Side-chain swaps in a minibinder against a phage portal protein

A phenylalanine, set on a helix just beyond a pair of aspartates, marked the site studied on the phage portal protein of Lactobacillus gallinarum. A 64-residue helical minibinder was modelled against this site, and each design applied script-chosen swaps to the current lead, the best design up to that point. All structures and changes in binding were computed, and none was checked by experiment.

Target sequence: MAEDISAFLKKNVEDVIKVKEVNIKRFNKPFKIKSLTEDEVTNLRKIATVKTVNRRTGQTTTSTDDDRFSSLIVAKSVVYPDLDNAELQTDYGTPGDPEKLLGKMLRPGEYNKLAEAVMEASDLGESTDDLVEKTKN

Starting binder sequence: SIDLKAFLAAALLFGMLLKADEEAEEKGEEGEEAEERRRERKRRRRRLREIRRRYWEEKEKEEQ

Modelled complex:
């Protein structure tokens, strides 16, 4: 029977993206973050990809800007405050740059509190533990 | 195959180590112990970058 096909239409499927609140003392309202979908991660990887053409051979090489990729992930995960808000971007001197905006708003420790929450919301704790162990030496 | 979760975790941990260096600098942490912690974080970042590079190379081979 095809009765269940409507159950899989996007309009009838609950949003499975978990929203998590992160309290940072300096702000009177909590930050709200979400996990990222694979499509979002893939898009951010493309944004952070740098293509270089070797002028001698004409060959193209691609690499990921690791610092920017990390920043894009955290910024994309923030659903509140709205980092695309023009007034907020202007107030912090970063018009058109939501990833730089976040870095201007937060102290490094606060930023890492937010990044840890993103890892928790994305269920990355096990992978993080493995990497910490592998990089100790 | 490439483990996307491991790749993403490495990216986030790399960024967090950078922020830890910034925090230490803001606090004015100096001395032998602070320098050792700074070198430790730098070594871990280098290893995380290498791990991500290897995963990336494997993904590119799989996509061909």
């Amino acid at each position: 029977m095809a009765e269940d096909i409507s159950a899989f239409l996007k309009k009838n499927v609950e949003d499975v993206i978990k929203v998590k609140e992160v309290n940072i003392k300096r702000f009177n309202k909590p930050f709200k973050i979400k996990s990222l979908t694979e499509d979002e991660v893939t898009n951010l990887r493309k944004i952070a990809t740098v293509k270089t053409v070797n002028r001698r051979t004409g060959q193209t090489t691609t690499s990921t800007d690791d610092d920017r990729f990390s920043s894009l992930i955290v910024a994309k995960s923030v659903v509140y405050p709205d980092l695309d808000n023009a007034e907020l971007q202007t107030d912090y001197g970063t018009p058109g740059d939501p990833e730089k905006l976040l870095g201007k708003m937060l102290r490094p420790g606060e930023y890492n509190k937010l990044a840890e929450a993103v890892m928790e919301a994305s269920d990355l704790g096990e992978s993080t533990d493995d990497l910490v162990e592998k990089t100790k030496n | 195959s490439i483990d996307l979760k491991a790749f993403l975790a490495a990216a986030l941990l790399f960024g967090m180590l950078l922020k830890a260096d910034e925090e230490a600098e803001e606090k004015g942490e100096e001395g032998e112990e602070a320098e050792e912690r700074r070198r430790e974080r730098k070594r871990r970042r280098r290893r995380l970058r290498e791990i991500r590079r290897r995963y990336w190379e494997e993904k590119e081979k799989e996509e061909q």

In the starting model, binder helix 1 laid F7 and A11 against that phenylalanine, target F69, and placed L8 and L12 on hydrophobic target residues. Helix 2 ran past target T135, L131, D66 and R45.

The first design combined A9V and F14Y in helix 1, where the alanine had rested on target L124 and S127 and the phenylalanine on target D66. Carrying both swaps, the binder was predicted to bind worse than the starting lead. It could not be placed reliably, so no contacts explained the loss.

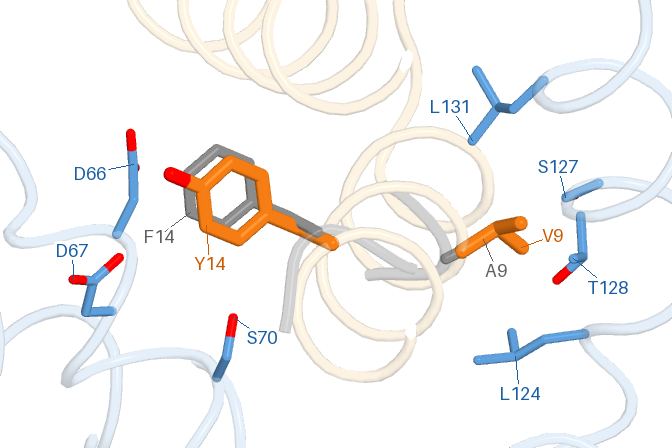
A9V and F14Y overlaid on the earlier pose near target D66, L124 and S127, with old side chains gray, new ones orange and target residues blue. Dashes in these pictures mark polar contacts in a single prediction; only those that persist from model to model count as bonds in the text.

R47K changed a helix 2 arginine that lay against target T135 and hydrogen-bonded to the backbone of target N137. Here the swap lowered predicted binding. No dependable pose emerged, but since lysine kept the charge, arginine's reach or hydrogen bonding may have mattered.

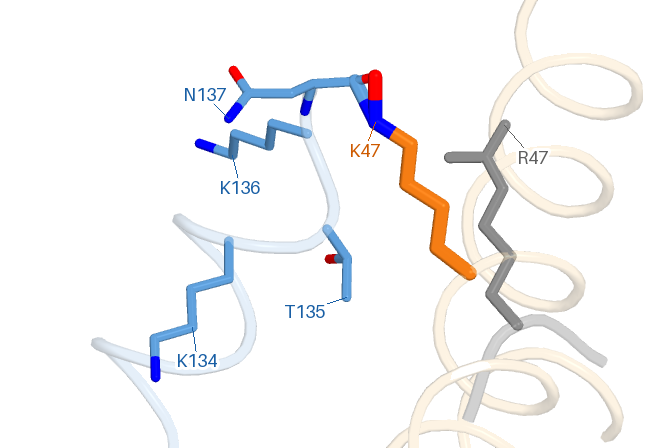
R47K beside target K134, T135, K136 and N137.

R43E reversed a helix 2 charge that only grazed target T135, K136 and N137. Engineered into the current lead, it loosened modelled binding. The variant's placement was uncertain, and the faint original contacts offered little explanation.

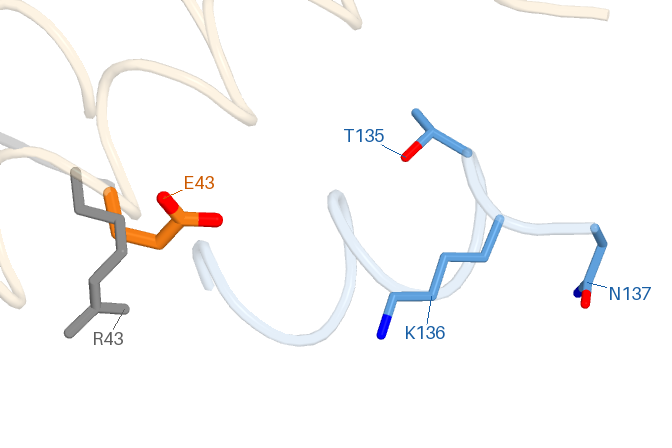
R43E beside target T135, K136 and N137.

The next design paired K19V in helix 1 with W56Y in helix 2. The lysine had lain along target P108, Y111 and N112, and the tryptophan against target R45. With these swaps, the binder was expected to bind far worse than the current lead. No reliable complex was obtained. Both side chains became smaller, so lost packing at either site was a possible cause.

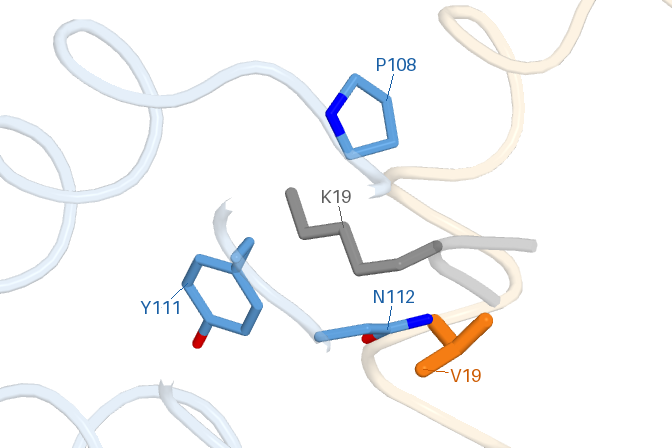
K19V overlaid on the earlier pose near target P108, Y111 and N112.

R52I replaced a helix 2 arginine that leaned on target D66 and formed a salt bridge with it. Here the swap raised predicted binding greatly, and the design became the current lead. The isoleucine scarcely reached D66, but binder W56 gained packing and a hydrogen bond with target T64, and binder E63 paired with target R45. Binder A11 lost its backbone hydrogen bond to target S70. A compact hydrophobic side chain may have let this end of helix 2 settle better, outweighing the lost salt bridge.

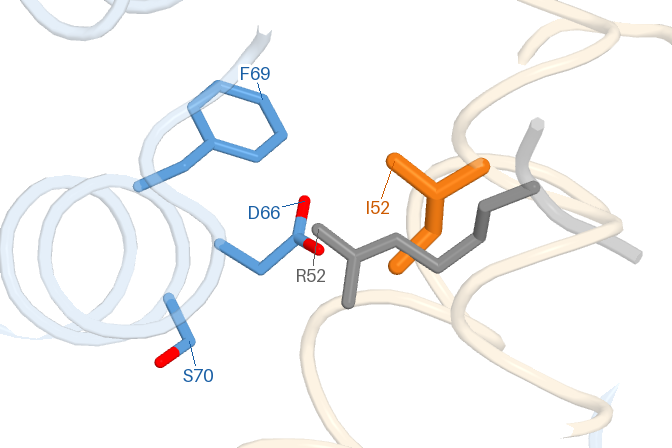
R52I beside target D66, F69 and S70.

L18R in helix 1 came with R49K in helix 2. The leucine had contacted target D67, and the arginine had formed a salt bridge with target D66. Built into the current lead, the pair tightened computed binding and was carried forward. Each new side chain only brushed its aspartate, while the binder's own R45 gained a salt bridge with target D67. Extra positive charge plausibly suited this acidic patch, although neither swap was tested alone.

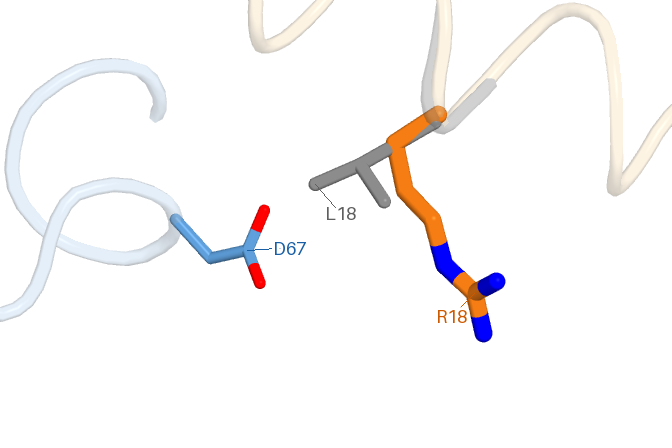
L18R beside target D67.

E22R altered a helix 1 glutamate resting on target P108. Carrying it, the binder was predicted to bind far worse than the current lead. The arginine still met P108, but the bridge from binder R45 to target D67 disappeared. The charge reversal may have disturbed the binder's arginine-rich second helix.

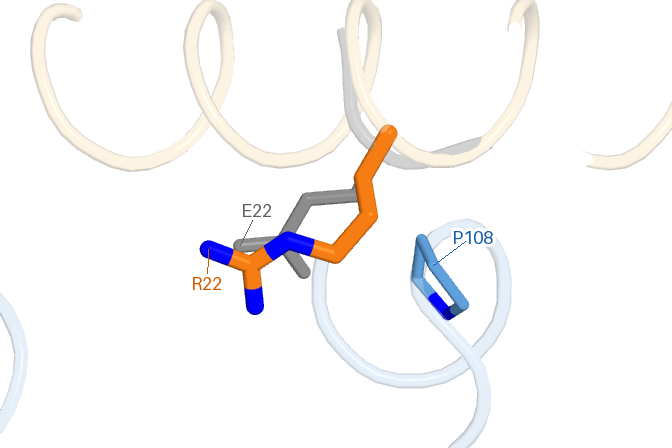
E22R beside target P108.

G15P replaced a helix 1 glycine in light contact with target S70. Here the swap sharply lowered predicted binding. No trustworthy pose was found. Proline lacks a backbone amide hydrogen and adds a rigid ring, so it may have distorted the helix or crowded the target.

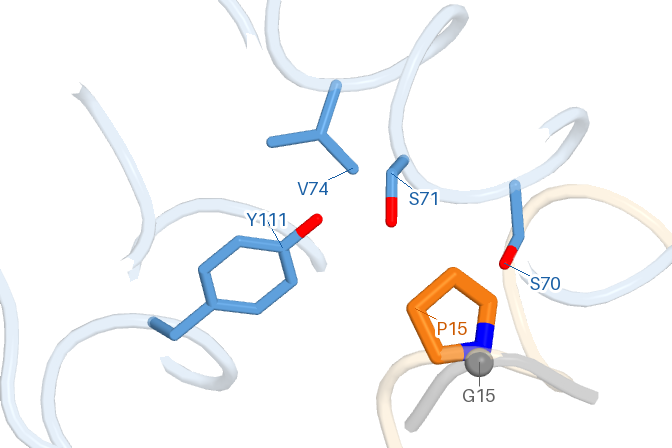
G15P overlaid on the earlier pose near target S70, S71, V74 and Y111.

R44D changed a helix 2 arginine that skimmed target V132, T135 and K136. Introduced into the current lead, it left modelled binding about the same and was not kept. The aspartate met target T128 but sat near the like charge of target D129. Binder R47 gained a salt bridge with D129, whereas binder K5 lost its bridge to target D123, and helix 1 packing was rearranged. These gains and losses apparently cancelled.

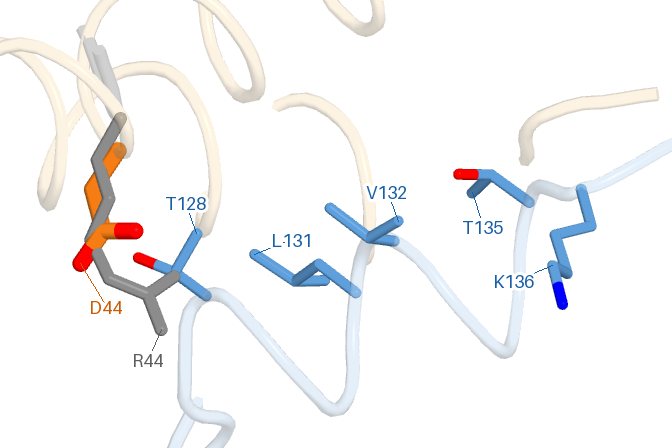
R44D beside target T128, V132, T135 and K136.

F7M exchanged a helix 1 ring that sat against target V41 and F69. With methionine there, the binder was predicted to bind better, and it became the current lead. The methionine retained the F69 contact, and binder L13, K49 and I52 gained packing against target V132, D66 and F69, respectively. Some contacts lapsed, including the bridge from binder R45 to target D67. The flexible side chain may have let both helices fit more closely around F69.

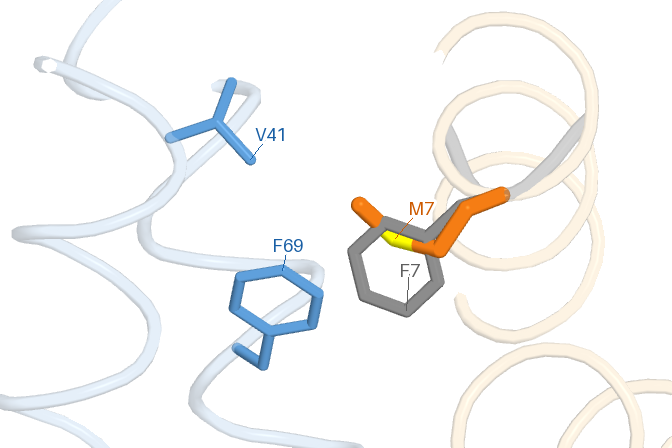
F7M beside target V41 and F69.

R44M and R53D were made together in helix 2. Binder R44 by then lay against target T135, while binder R53 had no lasting contact with the target. Here the pair raised predicted binding and was retained. The methionine stayed on T135, and the aspartate sat near target D66, normally an unfavorable pairing. Binder K49 gained a hydrogen bond to the backbone of target T64, binder I52 packed against T64, and binder E60 bridged to target R45. Thinning the helix's crowded positive charge may have helped, but the credit could not be divided.

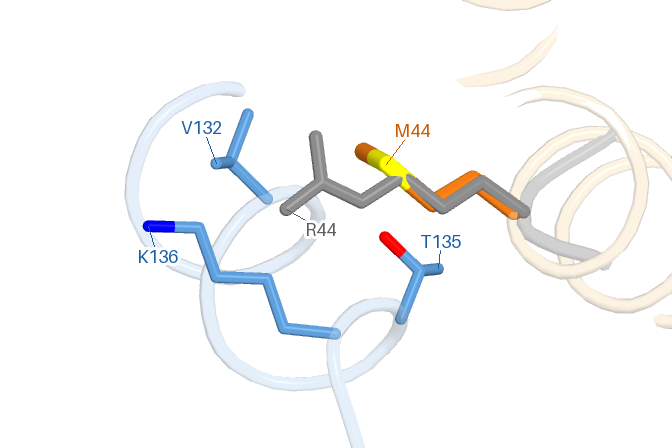
R44M beside target V132, T135 and K136.

A9L and F14S changed the helix 1 alanine on target L124 and S127 and the phenylalanine now spanning target D66 and D67. Engineered into the current lead, they greatly loosened computed binding. The pose was unresolved. Together with the A9V and F14Y design, this suggested limited room at position 9, a preference for phenylalanine at 14, or both.

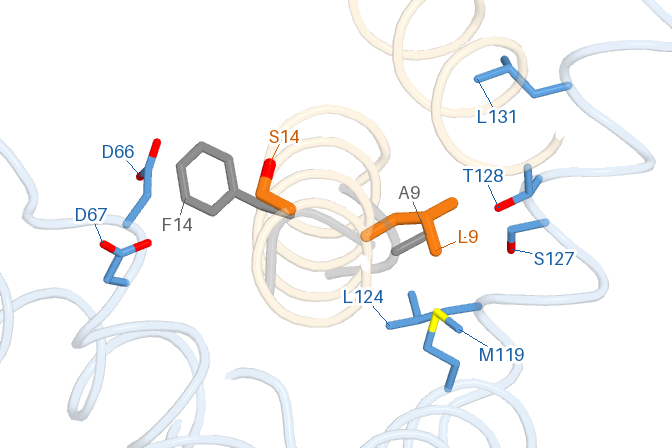
A9L and F14S near target D66, D67, L124 and S127.

G15Y placed a ring where the helix 1 glycine lightly touched target S70 and N112. Carrying it, the binder was expected to bind far worse than the current lead. The tyrosine contacted target S70, S71, V74 and Y111, but binder L12 left target I73, and binder M16 lost its backbone hydrogen bond to target N112 and its contact with target M119. The ring probably wedged the helix away, and the proline result also fitted a shortage of space here.

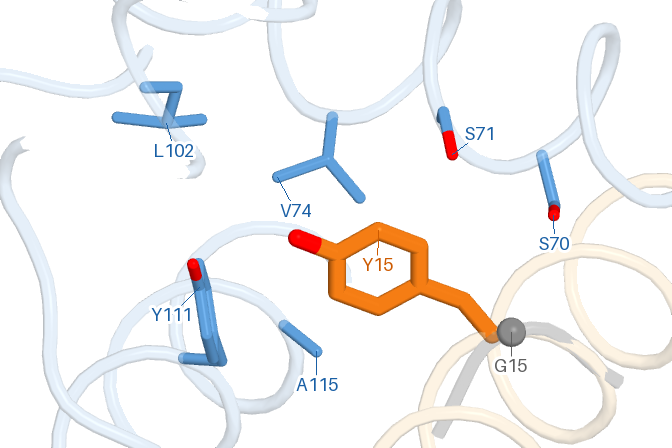
G15Y among target S70, S71, V74 and Y111.

F14H in helix 1 accompanied E40Y in helix 2. The phenylalanine had covered target D66 and D67, and the glutamate had just reached target K136. Here the swaps lowered predicted binding. The histidine kept only D66, and the tyrosine found no stable partner. Despite some gains elsewhere, binder L13, M16 and L48 lost packing with target V132, M119 and L131, respectively. Poorer hydrophobic packing was a plausible cause, though either swap could have produced it.

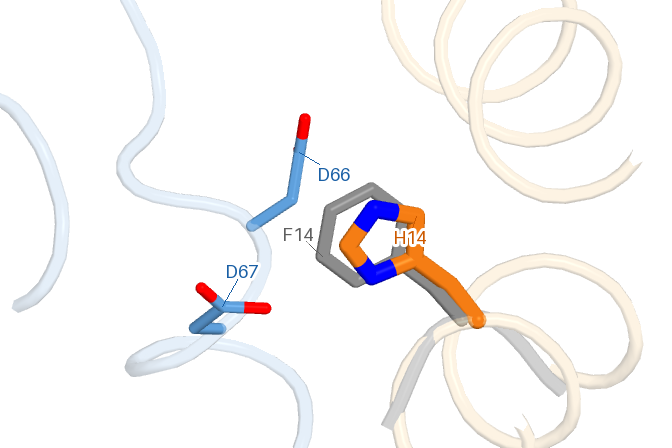
F14H beside target D66 and D67.

M44L and I51T altered helix 2, where the methionine rested on target T135 and the isoleucine grazed target L131. Placed in the current lead, they loosened modelled binding severely. Neither new residue held a contact, and the binder shifted, gaining some contacts near its N terminus while its A9, L13 and E26 left target S127, V132 and P108, respectively. Threonine's polarity or leucine's branching may have unsettled the fit.

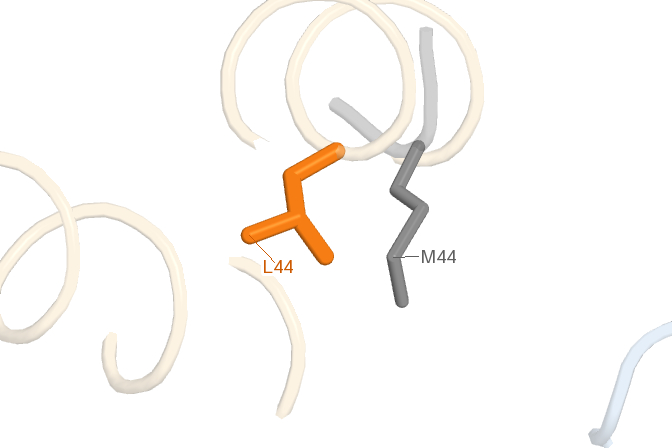
M44L, with the old binder overlaid on the new pose.

K49R and I52R restored two starting arginines in helix 2. The lysine had hydrogen-bonded to the backbone of target T64 and bridged to target D66, and the isoleucine had lain on target T64 and F69. Carrying both, the binder was predicted to bind worse than the current lead. Both arginines formed salt bridges with D66, and binder R52 still reached T64 and F69, but the backbone hydrogen bond was gone. That loss, or a charge placed against F69, may have offset the added ion pairing, in keeping with the earlier R52I result.

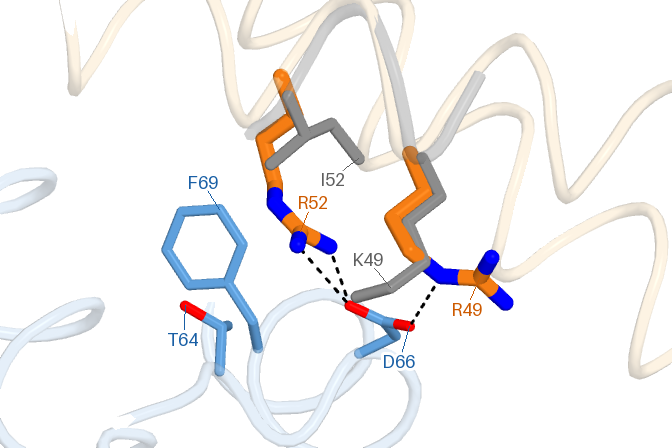
I52R and K49R beside target T64, D66 and F69.

The best design overall carried F7M, L18R, R44M, R49K, R52I and R53D. It was predicted to bind far better than the start, and its interface was modelled with confidence.

Best binder sequence: SIDLKAMLAAALLFGMLRKADEEAEEKGEEGEEAEERRRERKRMRRRLKEIIDRYWEEKEKEEQ

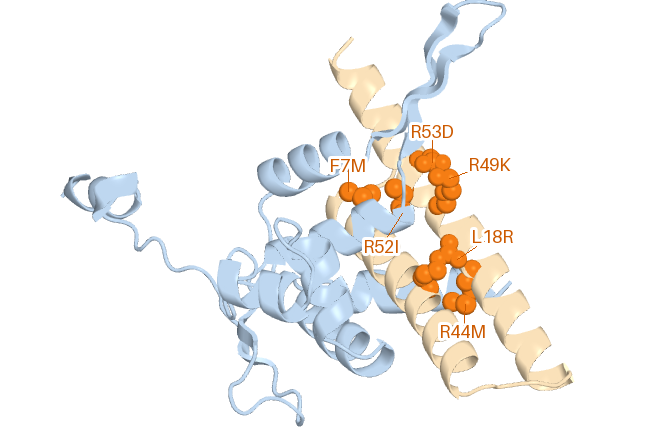
The whole final complex, with the target pale blue, the binder pale orange and side chains that differ from the start as orange spheres.

The predictions favored a binder whose first helix presented a hydrophobic face, with M7 and A11 on target F69, L8 on target V41, L12 on target I73, V118 and M119, L13 on target V132, and M16 reaching target N112 and M119. Flexible methionine was preferred to phenylalanine at binder position 7, and glycine to proline or tyrosine at 15. Binder A9, F14 and K19 appeared worth keeping, although each was changed only alongside another residue.

On helix 2, the predictions favored compact, hydrophobic isoleucine at 52, against target T64 and F69, and arginine at 47, hydrogen-bonding to the backbone of target T135 and N137. Paired swaps gave less direct support to binder M44, K49, I51 and W56. Salt bridges bordered this core, joining binder K5, R18, K49, K59 and E60 to target D123, D67, D66, E38 and R45, respectively. The predictions argued against reversing the charge of binder E22 or R43, adding bulk at position 15, or choosing arginine at 52 merely because it could pair with target D66.